# Design review: a nanobody against a tRNA-binding domain-containing protein

The starting design is a 125-residue nanobody set against a tRNA-binding domain-containing protein, possibly a single domain of it. All structures and binding outcomes here come from prediction, not measurement.

Target: MEHVNPEPATIDAFMSFDIRVGKITKAEKNEKAIKPAYKLYIDFGSDIGEKQSSAQICQNYTEEQLVGKQILAVVNFPPRRVAGFKSEVLVLAAVCGDQGTVLIQPERDVNLGTRML

Starting nanobody: QVQLVESGGGSVQAGGSLRLSCAASGNTGILGDMGWFRQGPGKEREGVASIELKSGTPYYTDSVKGRFTISQDNAKNTIYLQMNSLKPEDTAMYFCAGEKPREIPFQPSEEYDYWGRGTQVTVSS

Computed backbone of the complex, before any changes:
């Protein structure tokens, strides 16, 4: 993997990302996608509500394993369409090469909609 | 900018084969993935196959696995779709598409950024 040297970040840039805790309430395969992906439905609490995300995490997770998991997601990107599915948030994960893509969770359960800083 | 030009479409009997080509030109170094999509009569456009240009890793939808093969020739900035055991339901306009690279592997597959004009494939029974 080629080495990358990003520019130094600023606190203002970091604070511009709205990262929230949500809980996956439903997961199903996106049958229209060429690369294996789940359609995720995520509850971010009463203020933010339910949001959808497309995520390429099929290597490590079954649908049953995903439902009920708390996750972190960036909620303030413009929506995108992924093989016809509206993807509203970017779910965070560790990208581990041989270990695949591993979701990031709070160390313990917290209120939905809690902001990560 | 990037231009994509498909070729190799045509008419063939069921069970036959065709090979599609897509030549990329312009600022092709910005592409991470390329792929093939198709749109049949009265149907929505659907994905067929894609290839990660850096690794050469191919992906296929279930409807074409075992029958179609995507490949690349990096020296020519060209991808190919070898279509074997063609069926009437494969009849469609086939589009080549290109996507800018993603750094995060789990990031959703986006709508492709660059599209060709398409090449018609017709499979008669």

Numbering is sequential along each chain and follows no antibody scheme.

The binder sits on two patches. At the first, its F37, S50 and T61 surround target I34, while D33, E52 and Y59 meet target K35, and E44 pairs with target K32. At the second, CDR3 lays F106 against target A93, V95 and T101, with a backbone hydrogen bond to Q56. Binder Q107, P108 and E111 touch target L90, V82 and R81, respectively.

Each step changes the reference, the strongest design up to that point. All changes are in the binder.

## Step 1: E103→L and E110→D

With E103→L and E110→D in CDR3, predicted binding rises sharply. Position 103 has no stable target contact before or after. E110 has none either, but the shorter D110 forms a salt bridge with target R80. Binder R102 also gains a hydrogen bond to target Q56, while the E44 and E111 contacts disappear. The new bridge is a plausible cause, though a contribution from L103 cannot be excluded. Both changes enter the reference.

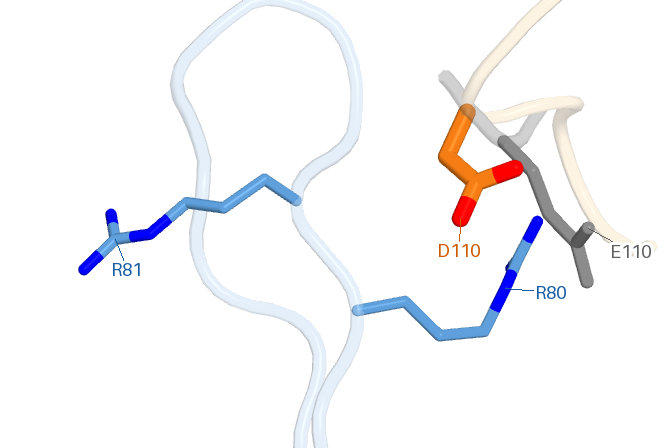
E110→D beside target R80 and R81, with the old side chain gray, the new one orange and target residues blue. Each close-up shows one of several predicted models, with close polar atoms joined by dashes; the text counts only contacts that most of the models share.

## Step 2: S50→N and P105→E

S50→N in CDR2 and P105→E in CDR3 appear strongly detrimental to predicted binding. N50 still touches target I34. P105 rests against target V95, whereas E105 only grazes S54, and the pose shifts. Trading a rigid, nonpolar ring for a charge may unsettle the loop, but the changes are not tested separately.

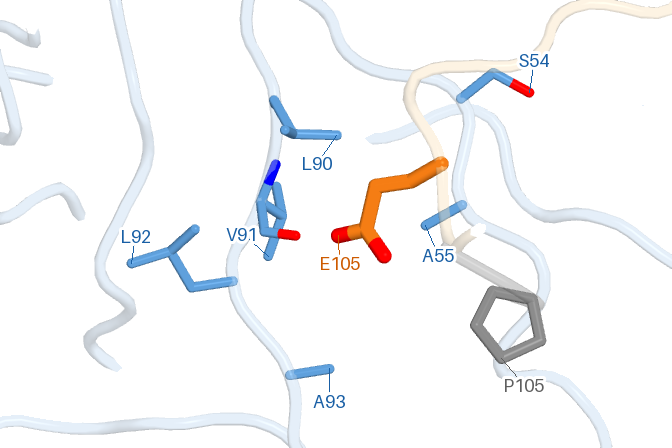
P105→E near target S54, A55 and L90 to A93, with the old binder overlaid on the new pose.

## Step 3: F106→L and P108→T

With F106→L and P108→T in CDR3, the target is expected to find a much looser partner. L106 loses the backbone bond to target Q56 and only brushes L90 and A93. T108 gives up proline's fit against target S54, A55, Q56 and V82, and its backbone bond to R80. Both rings probably help seat the loop.

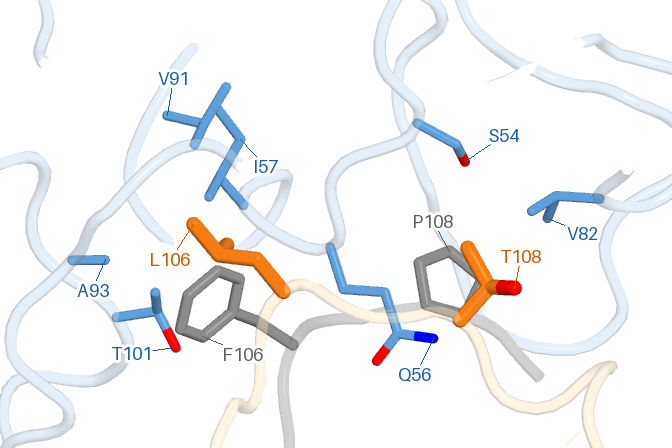
F106→L and P108→T among target S54, Q56, V82, A93 and T101.

## Step 4: D33→R and Y59→R

Predicted affinity after D33→R in CDR1 and Y59→R in CDR2 turns out far lower. D33's salt bridge to target K35 and Y59's cover over I34, K35 and P36 give way to a complex that cannot be placed reliably. Repulsion between the arginines and K35 is a reasonable guess.

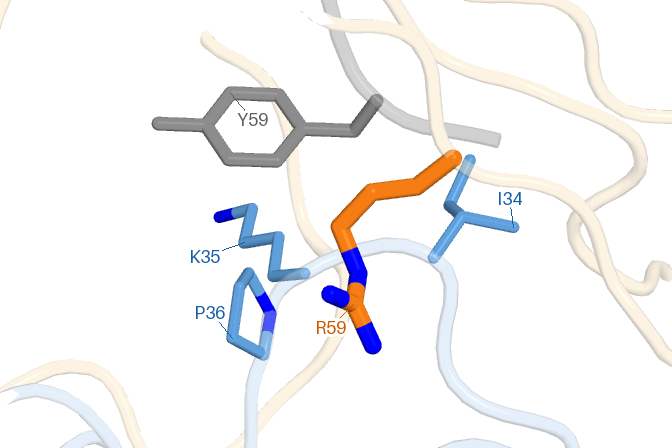
Y59→R beside target I34, K35 and P36.

## Step 5: F106→L

When F106→L is applied alone, modelled binding weakens greatly. Leucine reaches target L92, A93 and T101 but loses Q56, L90 and V95. This change suffices for a large loss even with P108 intact, suggesting that the site needs the breadth of an aromatic ring as well as its hydrophobicity.

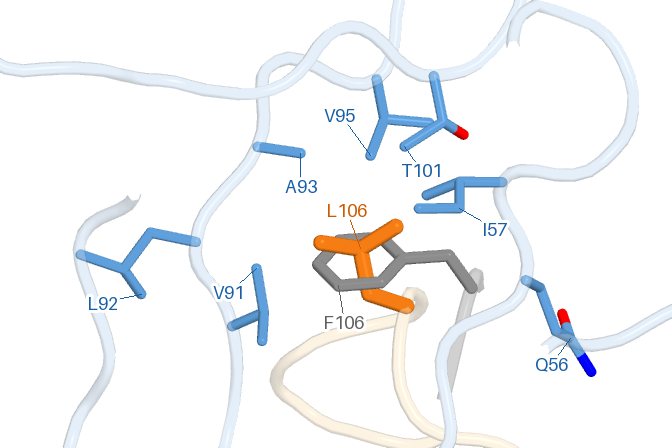
F106→L among target Q56, L92, A93, V95 and T101.

## Step 6: Q107→D and D110→Y

The CDR3 pair Q107→D and D110→Y is classed as strongly affinity-reducing in the prediction. Q107 lies along target R80 and L90, while the shorter D107 hardly reaches L90. Y110 exchanges the R80 salt bridge for contact with target V82. Both positions thus let go of R80, which may explain the loss.

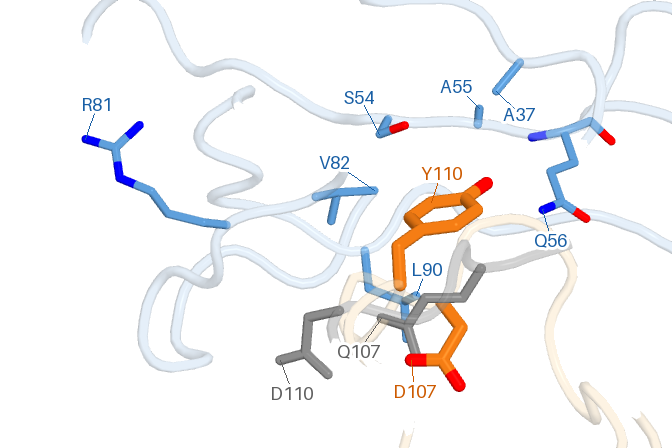
Q107→D and D110→Y near target Q56, R81, V82 and L90.

## Step 7: S50→L and Y59→S

Given S50→L and Y59→S in CDR2, computed binding drops. L50 keeps target I34 and adds K35, but S59 retains only I34, leaving K35 and P36. Binder E52 also loses its bridge to K35. Extra bulk at 50 does not seem to replace the tyrosine ring.

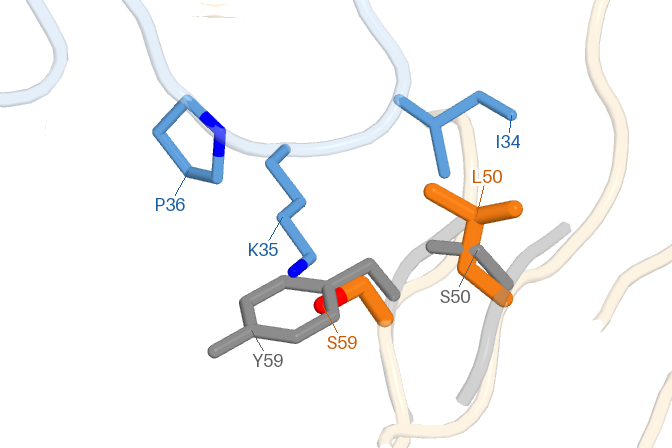
S50→L and Y59→S beside target I34, K35 and P36.

## Step 8: E99→Q and I104→L

E99→Q and I104→L in CDR3 look very harmful to predicted binding. Neither residue at 99 holds a lasting target contact. L104 only skims target L90, where I104 sits firmly, and binder F106 loses Q56 and V95. Isoleucine's branching may brace the loop, although E99 could also matter indirectly.

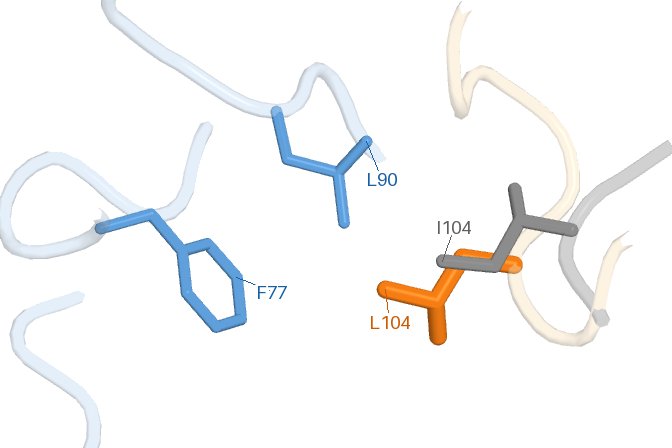
I104→L near target F77 and L90.

## Step 9: S50→A and Y59→T

S50→A with Y59→T is predicted to make the binder a far looser partner. A50 keeps target I34, and T59 touches I34 and K35 but misses P36. The bridge from binder E52 to K35 vanishes again, hinting that the tyrosine helps position the lysine.

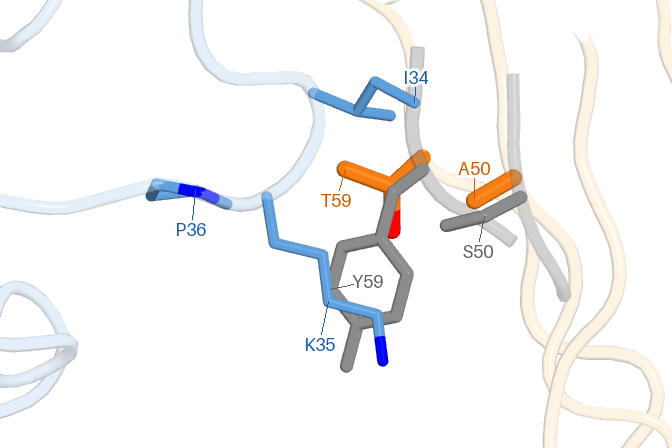
S50→A and Y59→T beside target I34, K35 and P36.

## Step 10: S50→D and Q107→E

Computed affinity following S50→D and Q107→E comes out higher. D50 keeps target I34 and adds a salt bridge to K35. E107 keeps target R80 and L90 and adds a salt bridge to R80. Each supplies a complementary charge at similar size, and glutamate has the reach that D107 seems to lack in step 6. The credit cannot be divided, and both join the reference.

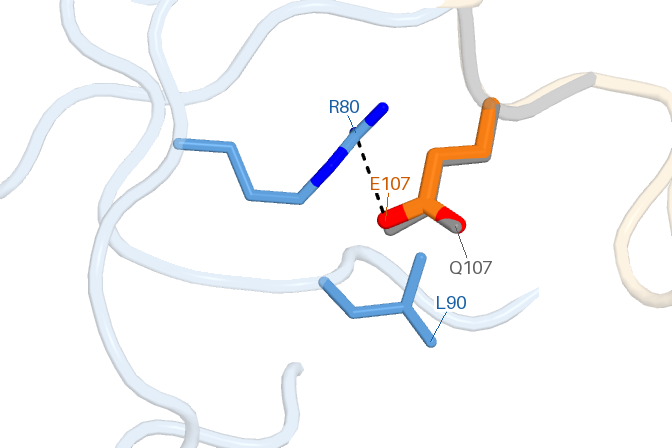
Q107→E beside target R80 and L90.

## Step 11: R102→D

With R102→D in CDR3, binding should weaken, according to the prediction. R102 lies near the like-charged target R80, so an acid might seem attractive, yet D102 finds no lasting partner. The contacts do not clearly explain the loss, though arginine's hydrogen bond to target Q56, seen in step 1, may matter.

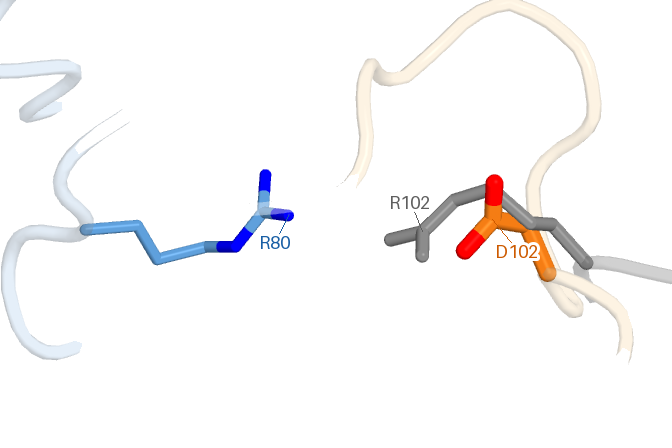
R102→D near target R80.

## Step 12: Y59→F and I104→Y

Together, Y59→F and I104→Y count as a large predicted loss of affinity. F59 preserves the contacts with target I34, K35 and P36, and Y104 still meets L90. However, binder P108 loses its backbone bond to target R80, and D110 its salt bridge. This points toward the bulkier residue at 104 disturbing CDR3, without clearing F59.

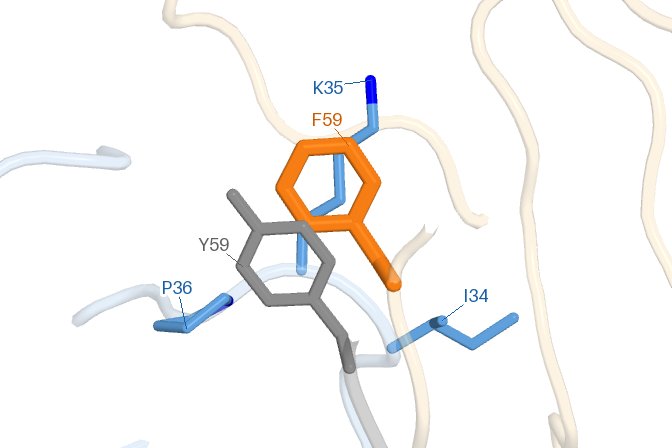
Y59→F beside target I34, K35 and P36.

## Step 13: Y59→V and F106→Y

With Y59→V and F106→Y, modelled binding falls. Y106 keeps phenylalanine's contacts and adds hydrogen bonds to the backbone of target V91 and A93. V59 holds only target I34, giving up K35 and P36, and the salt bridges from binder E52 and D110 are lost. Those losses seem to outweigh the new bonds.

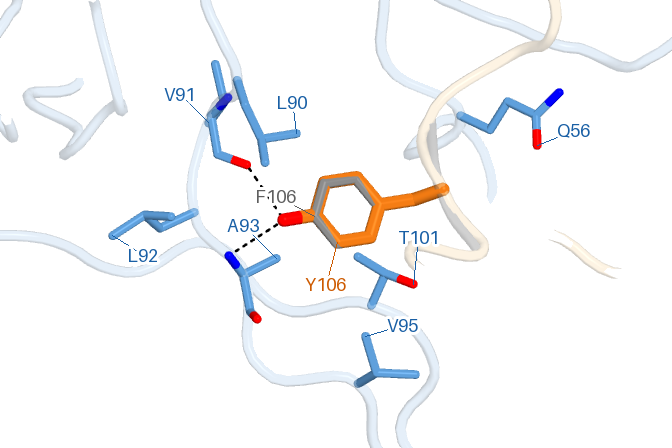
F106→Y among target Q56, L90, V91, A93, V95 and T101.

## Step 14: D33→Q and Y59→D

D33→Q and Y59→D appear severely detrimental to computed binding. Q33 surrenders the salt bridge to target K35. D59 forms its own but abandons I34 and P36, and binder E52 loses its bridge. A relocated acid apparently cannot make up for both the original charge and the ring.

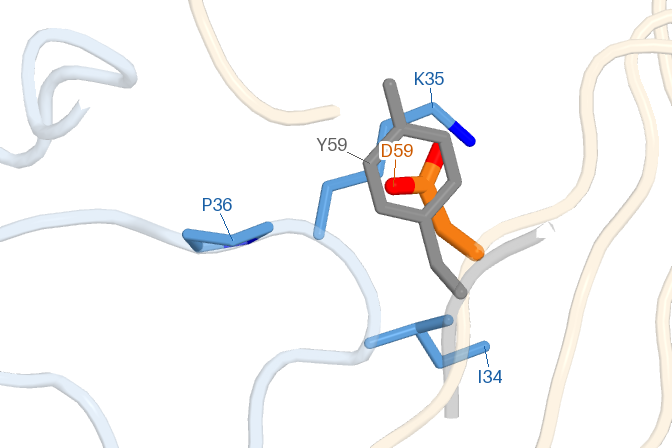
Y59→D beside target I34, K35 and P36.

## Step 15: F106→Y

With F106→Y alone, the target is predicted to find a tighter partner. The ring keeps target Q56, V91, A93, V95 and T101 and also touches L90. New hydrogen bonds to the V91 and A93 backbone, presumably through the hydroxyl, are the likely benefit. This also implicates Y59→V in step 13's loss. Y106 enters the reference.

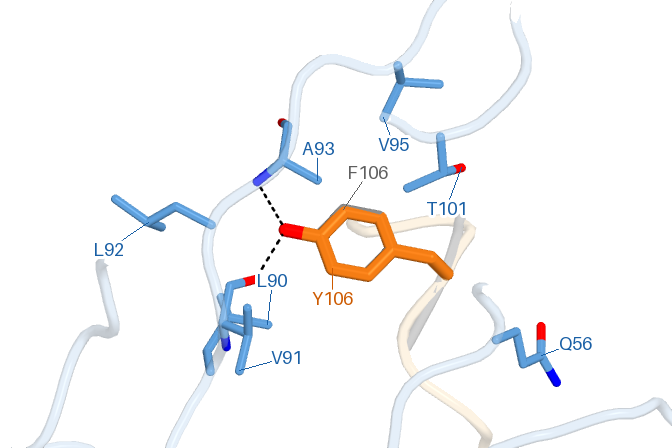
F106→Y among target Q56, L90, V91, A93, V95 and T101.

## Step 16: E52→Q and Y106→K

Expected affinity after E52→Q in CDR2 and Y106→K turns out much lower. Neutral Q52 loses the salt bridge to target K35. K106 touches target V91, L92 and A93 but forfeits tyrosine's hydrogen bonds and puts a charge in a largely nonpolar site. Either change could account for the loss.

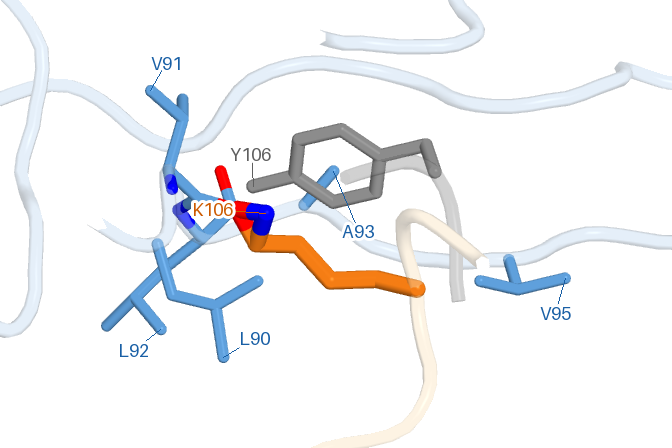
Y106→K near target L90 to A93 and V95, with the old binder overlaid on the new pose.

## The final design

The best design is the step 15 reference, carrying S50→D, E103→L, F106→Y, Q107→E and E110→D. Its interface is modelled with confidence, and its predicted binding is far better than the starting design's.

Final nanobody: QVQLVESGGGSVQAGGSLRLSCAASGNTGILGDMGWFRQGPGKEREGVADIELKSGTPYYTDSVKGRFTISQDNAKNTIYLQMNSLKPEDTAMYFCAGEKPRLIPYEPSDEYDYWGRGTQVTVSS

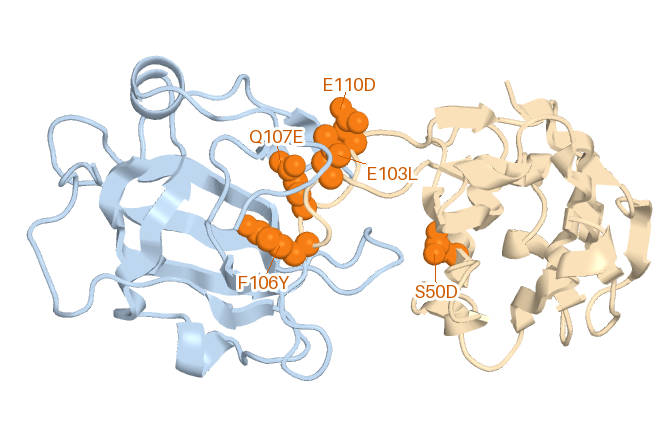
The final complex, with the target pale blue, the binder pale orange and side chains that differ from the start as orange spheres.

## What this target wants

Around target I34, K35 and P36, the predictions favor acids at binder 33, 50 and 52 for the lysine, F37 and T61 against the isoleucine, and tyrosine at 59 across all three. Every variant replacing Y59 fares worse, though each carries a second change.

At the other patch, the clearest preference is for an aromatic ring at binder 106, ideally tyrosine, which fills the nonpolar site and bonds to the target backbone. The models also favor glutamate at 107 for target R80, with I104, P105 and P108 retained, probably to shape the loop. D110 arrives with a large predicted gain, but its R80 bridge is not a steady feature of the final model.

The predictions argue against added positive charge near target K35, small residues at binder 59, and leucine or lysine at 106. Acids are not favored everywhere: R102 does better than aspartate despite the positive charges nearby. Predicted gains come from modest changes that add a salt bridge or hydrogen bond while preserving the main packing.